Client: My target is a DinB-like domain-containing protein from Ktedonobacterales: MTEQKSKVELLEMRRGLYTYFDALIAGLSEQQIQMPGVNGDWSVKDHIAHLTFWERLNLLEILKAIEQGTSWTDPGLESTEEVRDKTNQQVYLQNKDRSLADVLSEFQATHQQVMEYLEKLSEEELKTPYAWLGGYTIITWLSEPNGHYQEHEQYIRDWLAR

My starting design is a 67-residue minibinder: MKPVSEMSRKELIKLLEKYLDNGISPSEEEQEAMRSKGFMQAVLPSSSGDESSDLVIVAPIDFFRSN

Modelled complex:
């Protein structure tokens, strides 16, 4: 039987991902955070909004659904690069003119809410496979090899080194 | 175009792509039909604070994975 991460390991990993990213952006001025060109047209603020959107959708709303006993009947889990890219563009367009304060507040609140829901779920619940998640458990779903944060950290670090 | 409740997964993907390409939300009736099929909803608030400028995306959960 293959071992999955424990609840404690998952919480430590998710907190570590947030902490590293938060420390990176805390070292930047407001002007640096809002400067375009980090990744194409994106600023650091745009990267923060992007991470926030996906954490709300792929983590927070899923965790809420499990806590509330909600289920879905759609058996397929398959993303297309095209749909993902179009979604990312709309996330960028909708957030690009939002204030930095609002974007940062939402980012911080989203992390806190994810951790609160993870704390509420039992080890058993976190290790339960769900058909509507393609048979994934929450442990597997939230365990990313590269981390979504790490990819965006790298864009920011590469930009700062230019 | 047939009702959302009768659409296949492939048809819903194409519809979502169309809405995303044009930056428009499904109608409230379409949103409800999609939610009744178990699709997730994401709302992208606008900078104006005017809800009419918000963009609503409703799709199967796998459309929103960032992997």
């Amino acid at each position: 039987m293959t071992e999955q991460k424990s609840k404690v390991e998952l919480l430590e990993m998710r907190r570590g991902l947030y902490t590293y990213f938060d420390a990176l952006i805390a070292g930047l001025s407001e002007q640096q955070i809002q400067m375009p060109g980090v990744n194409g047209d994106w600023s650091v603020k745009d990267h923060i909004a992007h991470l926030t959107f996906w954490e709300r959708l792929n983590l927070l709303e899923i965790l809420k659904a499990i806590e509330q006993g909600t289920s879905w009947t759609d058996p397929g889990l398959e993303s297309t690069e095209e749909v993902r890219d179009k979604t990312n563009q709309q996330v960028y367009l909708q957030n690009k003119d939002r204030s930095l304060a609002d974007v940062l507040s939402e980012f911080q609140a989203t992390h806190q809410q994810v951790m609160e829901y993870l704390e509420k779920l039992s080890e058993e619940e976190l290790k339960t496979p769900y058909a509507w998640l393609g048979g994934y458990t929450i442990i597997t779903w939230l365990s990313e090899p590269n981390g979504h944060y790490q990819e965006h950290e790298q864009y920011i670090r590469d930009w700062l080194a230019r | 175009m047939k009702p959302v409740s009768e659409m296949s997964r492939k048809e819903l993907i194409k519809l979502l792509e169309k809405y995303l390409d044009n930056g428009i939300s499904p109608s409230e009736e379409e949103q409800e039909a999609m939610r009744s099929k178990g699709f997730m909803q994401a709302v992208l608030p606008s900078s104006s604070g005017d809800e009419s400028s918000d963009l609503v995306i409703v799709a199967p959960i796998d459309f929103f994975r960032s992997n």

Where do they meet?

Consultant: The binder's first helix lies against the target's Val83 and Lys86. Its strands cover the target's Phe53, Leu57 and Gln94, and its tail reaches the target's Trp54, Trp132 and Trp141. All structures and binding effects here are computed predictions, not measurements.

Client: What do Leu16 to Met and Lys37 to Tyr do to binding? In the first helix, Leu16 rests on the target's Val83; in the second, Lys37 grazes the target's Thr73.

Consultant: They weaken predicted binding sharply. No reliable bound arrangement emerges, so there are no new contacts to explain why. The starting sequence remains our working design, the one each variant builds on until something beats it.

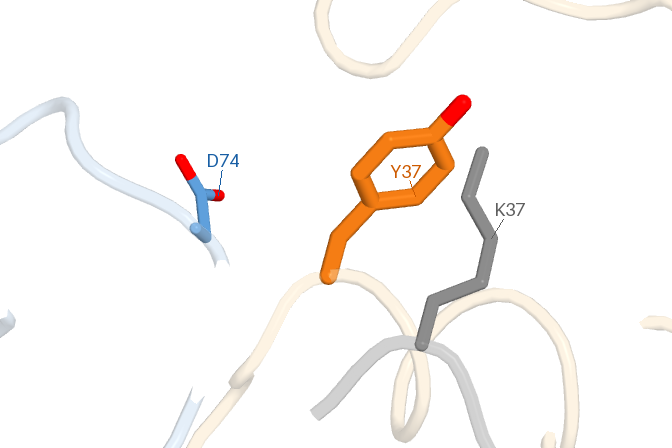
Lys37 to Tyr near the target's Asp74, with the old side chain gray, the new one orange and the target blue. These views use one predicted model apiece and draw its polar contacts as dashes; the text follows the consensus of the predictions, so the two can differ.

Client: Does a variant with Phe63 to Trp and Asn67 to Asp outperform the working design? In the tail, Phe63 touches the target's Val83, and Asn67's backbone hydrogen-bonds to the target's Arg84.

Consultant: No, it is predicted to underperform badly, with no dependable placement. The larger ring or the added charge might be responsible.

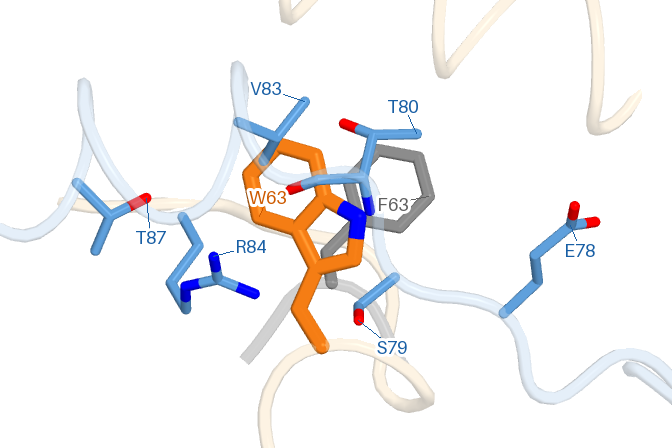
Phe63 to Trp beside the target's Val83, Arg84 and Thr87.

Client: What consequence do Ile13 to Asn and Asn67 to Val have? Ile13, in the first helix, skims the target's Val83, while Asn67 has that backbone bond to the target's Arg84.

Consultant: Predicted binding becomes much stronger, and this becomes the working design. The binder shifts, setting Asn13 against the target's Thr80 and Val83. Val67 meets the target's Asn58, Leu59 and Leu142, and its backbone bonds to the target's Arg14. A nonpolar side chain plausibly suits those leucines, though either mutation could drive the gain.

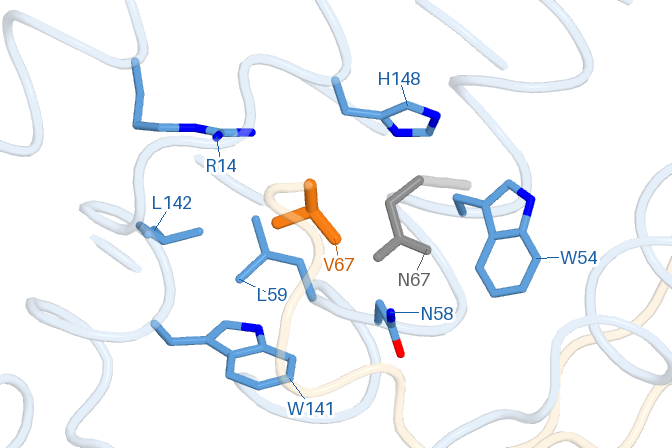
Asn67 to Val among the target's Arg14, Asn58, Leu59 and Leu142.

Client: Suppose I introduce Leu44 to Arg and Pro45 to Lys. Leu44, on the first strand, contacts the target's Phe53, Val91 and Gln94; Pro45, just beyond, leans on the target's Arg98. What happens?

Consultant: Predicted binding drops steeply, and the binder's position becomes uncertain. Arginine probably suits that largely nonpolar patch poorly, and lysine may repel the target's Arg98.

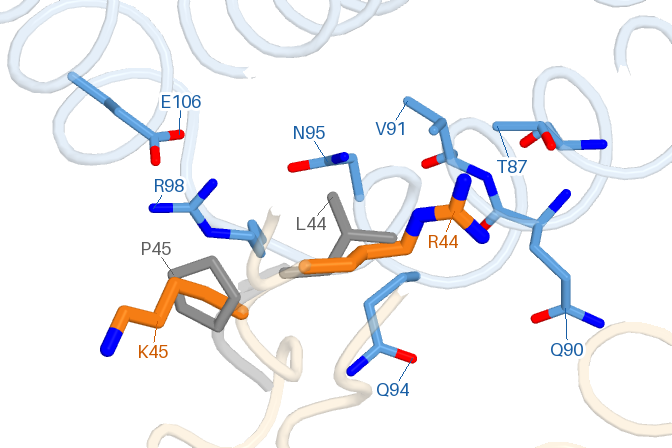
Leu44 to Arg and Pro45 to Lys near the target's Val91, Gln94 and Arg98.

Client: What do Ser47 to Gln and Leu55 to Ile do? Ser47, in a loop, touches the target's Asp97 and Arg98; Leu55, on the second strand, touches the target's Gln90.

Consultant: They greatly weaken modelled binding. Gln47 hydrogen-bonds to the target's backbone at Leu93 and Gln94, and Ile55 also meets that Gln94. However, the binder's Leu44 and Ser53 lose their backbone bonds to it, which may cost more than the new contacts repay.

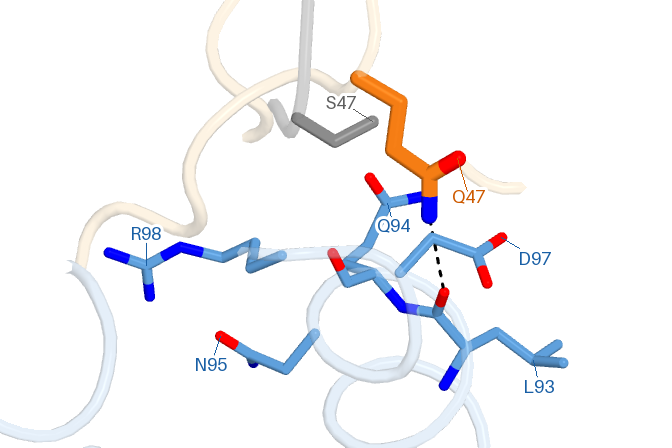
Ser47 to Gln beside the target's Leu93, Gln94, Asp97 and Arg98.

Client: Does Lys37 to Gln with Gly38 to His beat the working design? Both sit where the second helix ends, brushing the target's Pro75, and Gly38 also grazes the target's Trp72.

Consultant: No, it falls far short in the prediction. Both new residues form backbone bonds to the target's Thr73, and His38 lies against the target's Trp72. Yet the binder's Leu20 and Ile57 lose the target's Val83 and Phe53, respectively, suggesting a local gain bought with nonpolar packing elsewhere.

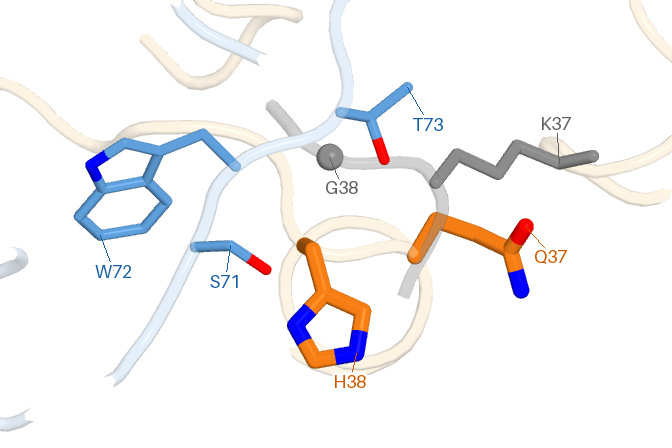
Gly38 to His and Lys37 to Gln near the target's Ser71, Trp72 and Thr73.

Client: What follows from Arg9 to Glu and Asp62 to Glu? Arg9, in the first helix, hydrogen-bonds to the target's backbone at Asp74 and Pro75. Asp62, in the tail, lightly touches the target's Asn58, Ser79, Arg84 and Trp141.

Consultant: Computed binding becomes much weaker. Both glutamates bond to the backbone of the target's Glu78, while the binder's Leu44 and Ser53 lose their bonds to the target's Gln94. Gathering acids around an acidic loop is probably unfavorable.

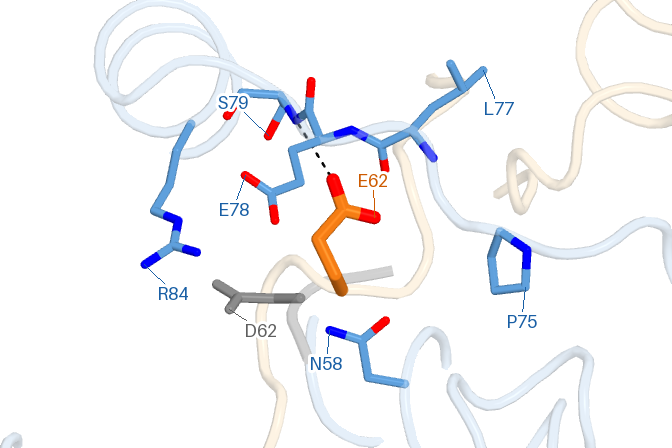
Asp62 to Glu near the target's Asn58, Glu78 and Arg84.

Client: I'm considering Leu20 to Gln and Phe39 to Trp. Leu20, in the first helix, nestles among the target's Val83, Lys86, Thr87 and Gln90; Phe39, in a loop, touches the target's Leu77. What happens?

Consultant: Binding is expected to decrease greatly, and no convincing complex forms. Glutamine may sacrifice leucine's nonpolar fit, or tryptophan may be too bulky.

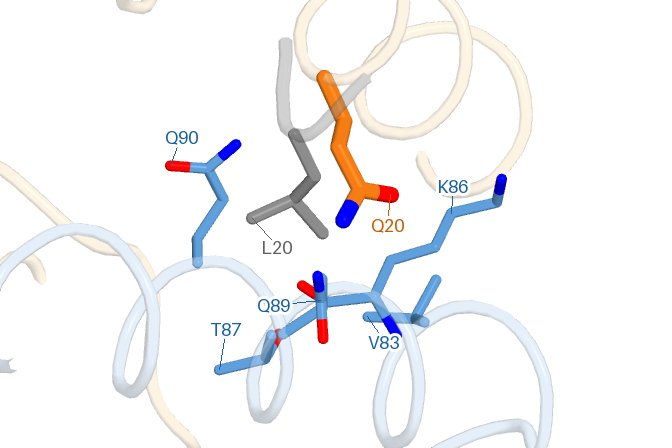
Leu20 to Gln against the target's Val83, Lys86, Thr87 and Gln90.

Client: What do Lys37 to Arg and Val67 to Leu do? Lys37 just reaches the target's Pro75, and Val67 sits against the target's Asn58, Leu59 and Leu142.

Consultant: They strengthen predicted binding, and both enter the working design. Their own contacts explain little: Arg37 only skims the target's Trp72, Asp74 and Pro75, and Leu67 the target's Gly147 and His148. The benefit may be indirect, since the binder's Ile61 now meets the target's Ile62, and the binder's Asp62 settles against the target's Trp54 and Arg84.

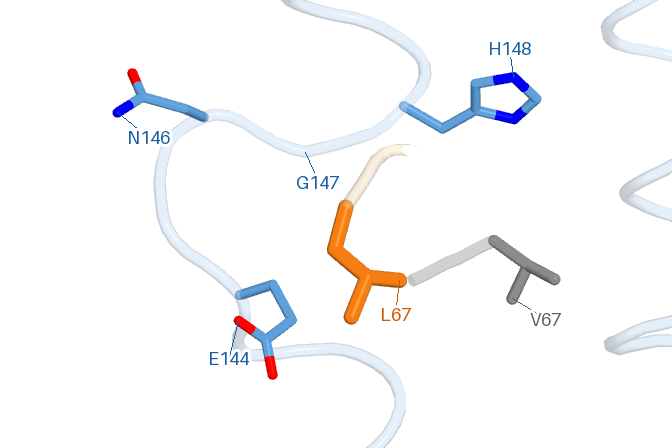
Val67 to Leu near the target's Glu144, Gly147 and His148.

Client: Does Ile61 to Val with Asp62 to Glu outperform that? In the tail, Ile61 contacts the target's Ile62, Trp132, Leu133 and Trp141, while Asp62 forms a salt bridge with the target's Arg84.

Consultant: No, it is predicted to do far worse and cannot be placed reliably. Even conservative mutations alter reach: valine may underfill the hydrophobic cluster, and glutamate may overshoot the salt bridge.

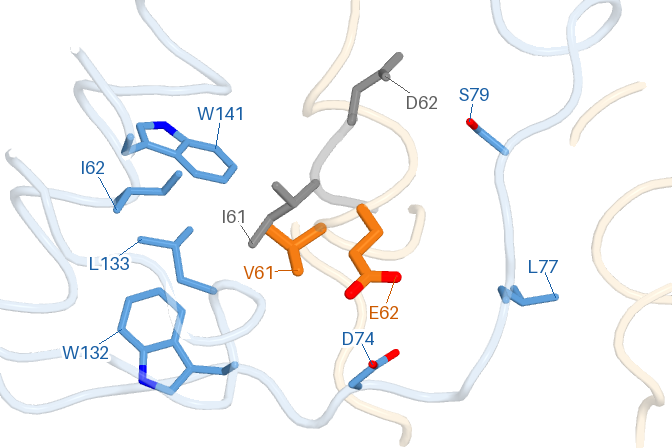
Ile61 to Val and Asp62 to Glu near the target's Ile62, Trp132, Leu133 and Trp141.

Client: What consequence do Pro45 to Asp and Ser47 to Tyr have? Both loop residues touch the target's Arg98, and Ser47 also meets the target's Asp97.

Consultant: Modelled binding becomes far weaker, with no trustworthy arrangement. An acid near arginine looks attractive, but the loop may need proline's rigidity or serine's small size.

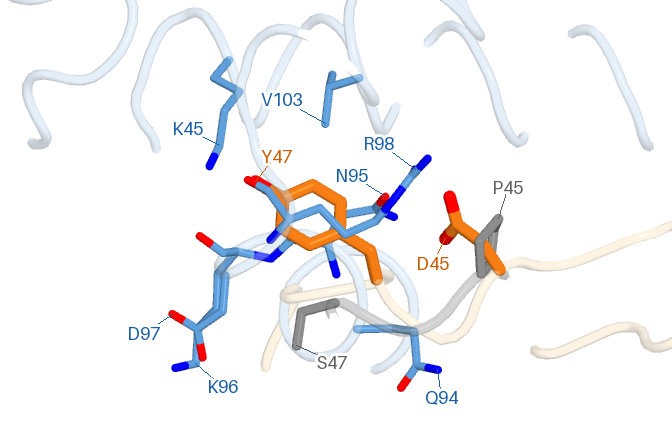
Ser47 to Tyr and Pro45 to Asp near the target's Asp97 and Arg98.

Client: What happens if I introduce Gly38 to Arg and Phe63 to Tyr? Gly38 grazes the target's Trp72 and Pro75; Phe63 now lies among the target's Leu77, Leu133, Gly134, Tyr136 and Trp141.

Consultant: Predicted binding falls sharply, leaving the pose unresolved. The turn may need glycine's flexibility, or tyrosine's hydroxyl may be costly in mostly nonpolar surroundings.

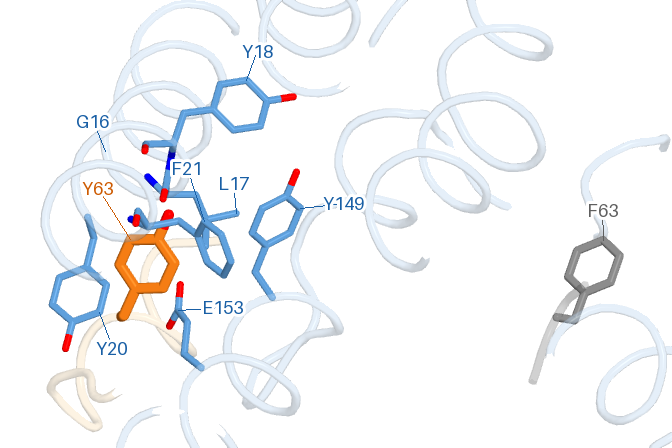
Phe63 to Tyr, overlaid on the earlier pose, with the target's Leu17, Tyr20 and Tyr149.

Client: What do Glu17 to Asp and Met40 to Lys do? Glu17, in the first helix, touches the target's Lys86 near its like-charged Glu82. Met40, on the first strand, covers the target's Leu57, Glu61 and Trp72.

Consultant: They weaken computed binding greatly. Asp17 gains a salt bridge to the target's Lys86, and Lys40 hydrogen-bonds to the target's Asn58. But Lys40 still lies against the target's Leu57 and Trp72, where sheltering a charge from water may outweigh those bonds.

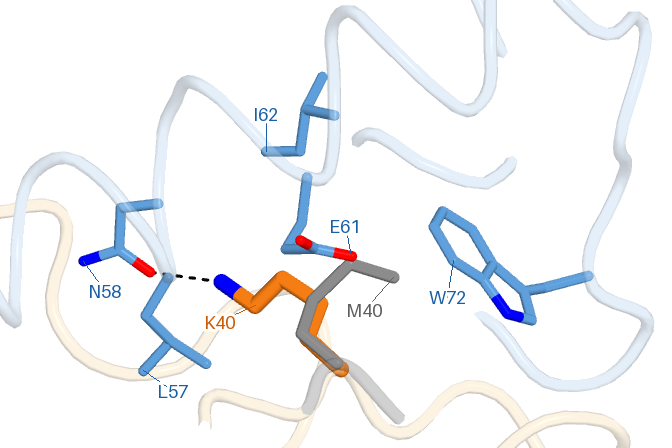
Met40 to Lys among the target's Leu57, Asn58, Glu61 and Trp72.

Client: Does Asn13 to Phe with Glu17 to Leu outperform the working design? Asn13 touches the target's Thr80 and Val83 and bonds to its Glu78 backbone; Glu17 rests on the target's Lys86.

Consultant: No, it is expected to underperform by a wide margin. Phe13 keeps only the target's Val83, and Leu17 lies against the target's Glu82 and Lys86. This polar edge seems to offer greasy side chains little in return for the lost hydrogen bond.

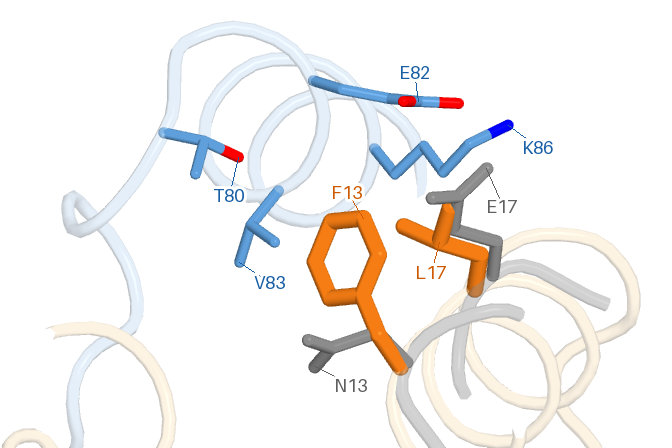
Asn13 to Phe and Glu17 to Leu facing the target's Thr80, Glu82, Val83 and Lys86.

Client: What follows from Ala42 to Phe and Leu67 to Gln? Ala42, on the first strand, fits against the target's Phe53 and Leu57; Leu67 brushes the target's Gly147 and His148.

Consultant: Predicted binding becomes much weaker. Gln67 bonds to the target's Asn58 and touches its His148, but Phe42 retains only the target's Phe53. The binder shifts, losing Leu44's backbone bond to the target's Gln94. Perhaps the ring props up a strand that alanine lets lie close.

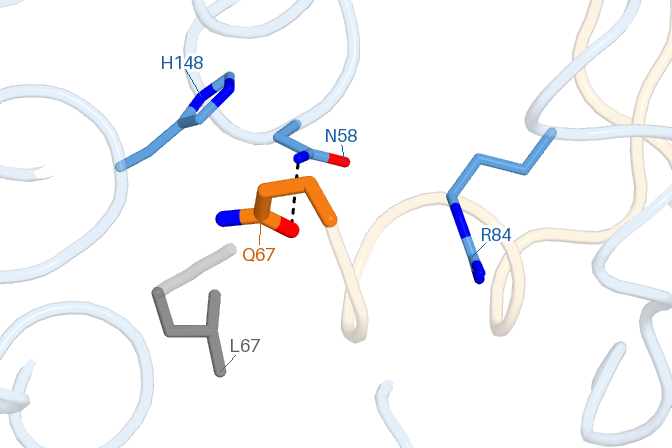
Leu67 to Gln near the target's Asn58, Arg84 and His148.

Client: I'm planning Leu16 to Phe and Leu67 to Val. Leu16 now only grazes the target's Val83, and Leu67 is similarly loose at the target's Gly147 and His148. What happens?

Consultant: Predicted binding increases, making this the working design. Phe16 rests on the target's Val83, while Val67 recovers the target's Asn58 and Leu59 and the backbone bond to its Arg14. The ring may close a gap, and valine may seat the tail better; their shares cannot be separated.

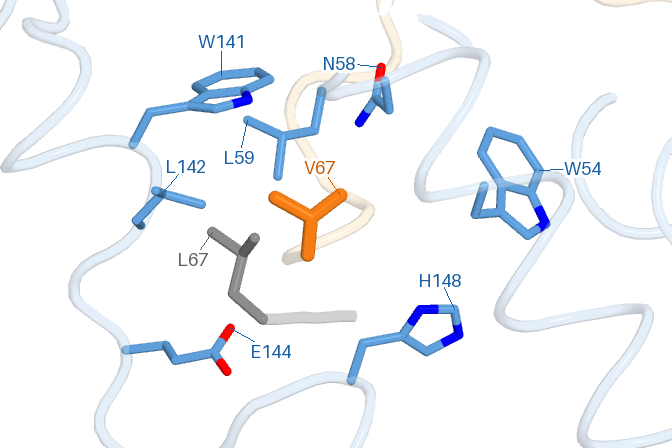
Leu67 to Val beside the target's Asn58, Leu59 and Leu142.

Client: What do Arg9 to Met and Gly23 to Gln do? Arg9 now forms a salt bridge with the target's Asp74 and touches its Leu77. Gly23, in a loop, skims the target's Gln90.

Consultant: They severely weaken modelled binding, and no clear pose remains. Methionine cannot keep the salt bridge, a plausible cause, although replacing glycine could also strain the loop.

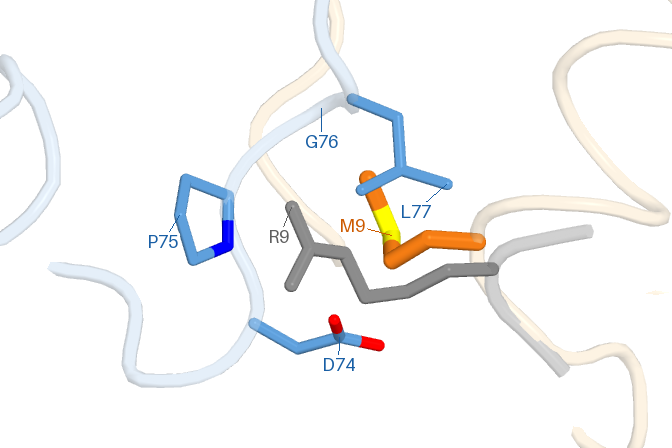
Arg9 to Met near the target's Asp74, Pro75, Gly76 and Leu77.

Client: Does Leu20 to Lys with Val67 to Thr beat the working design? Leu20 contacts the target's Lys86, Thr87 and Gln90, and Val67 the target's Asn58 and Leu59.

Consultant: No, it is predicted to fare far worse, without a credible placement. Lysine may repel the target's Lys86, and threonine, though shaped like valine, brings a hydroxyl to a partly nonpolar spot.

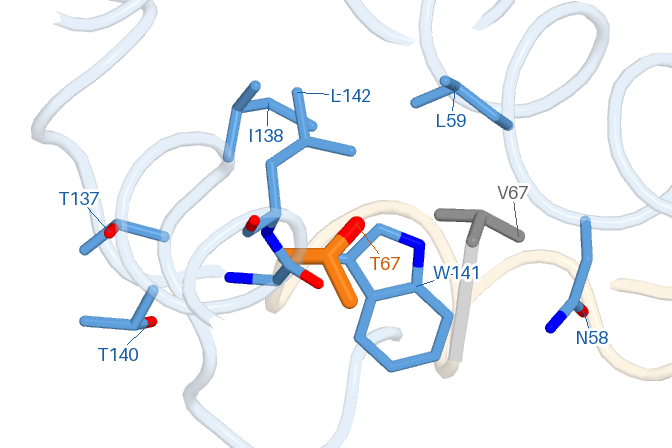
Val67 to Thr near the target's Asn58, Leu59, Trp141 and Leu142.

Client: What consequence do Arg37 to Lys and Asp62 to Ile have? Arg37 now forms a salt bridge with the target's Asp74; Asp62 forms one with the target's Arg84 and touches its Trp54 and Ser79.

Consultant: Computed binding becomes far weaker, and the complex is poorly defined. Earlier working designs tolerate Lys37, so losing the acid is the likelier cause.

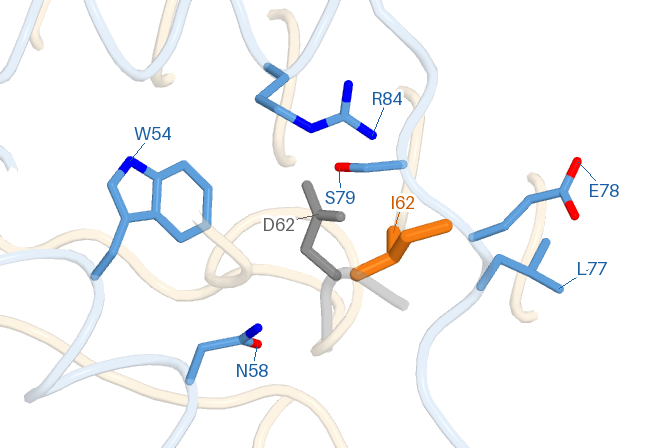
Asp62 to Ile among the target's Trp54, Asn58, Ser79 and Arg84.

Client: Which design comes out best overall?

Consultant: The one carrying Ile13 to Asn, Leu16 to Phe, Lys37 to Arg and Asn67 to Val, predicted to bind far better than the start: MKPVSEMSRKELNKLFEKYLDNGISPSEEEQEAMRSRGFMQAVLPSSSGDESSDLVIVAPIDFFRSV

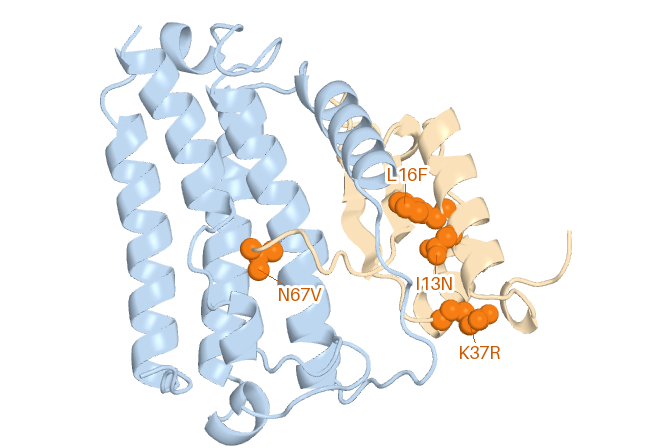
The final complex, with the target pale blue, the binder pale orange and side chains that differ from the start as orange spheres.

Client: So what does this target want from a binder?

Consultant: The mutations come in pairs, so individual preferences are inferences. The predictions favor a closely fitted nonpolar core: the binder's Met40, small Ala42 and Leu44 across the target's Trp72, Leu57 and Phe53; the binder's Phe16 and Leu20 along the target's helix from Val83 to Gln90; and the binder's Ile61 and Phe63 around the target's Leu133 and Trp141. Valine suits the binder's tip, though leucine also appears in an improved variant.

Around that core, they favor the binder's Arg9 and Arg37 by the target's Asp74, its short, acidic Asp62 by the target's Arg84, its polar Asn13, and intact backbone bonds to the target's Gln94. They disfavor charges on nonpolar patches, extra bulk where the binder has alanine or glycine, and new hydrogen bonds gained at the expense of existing packing.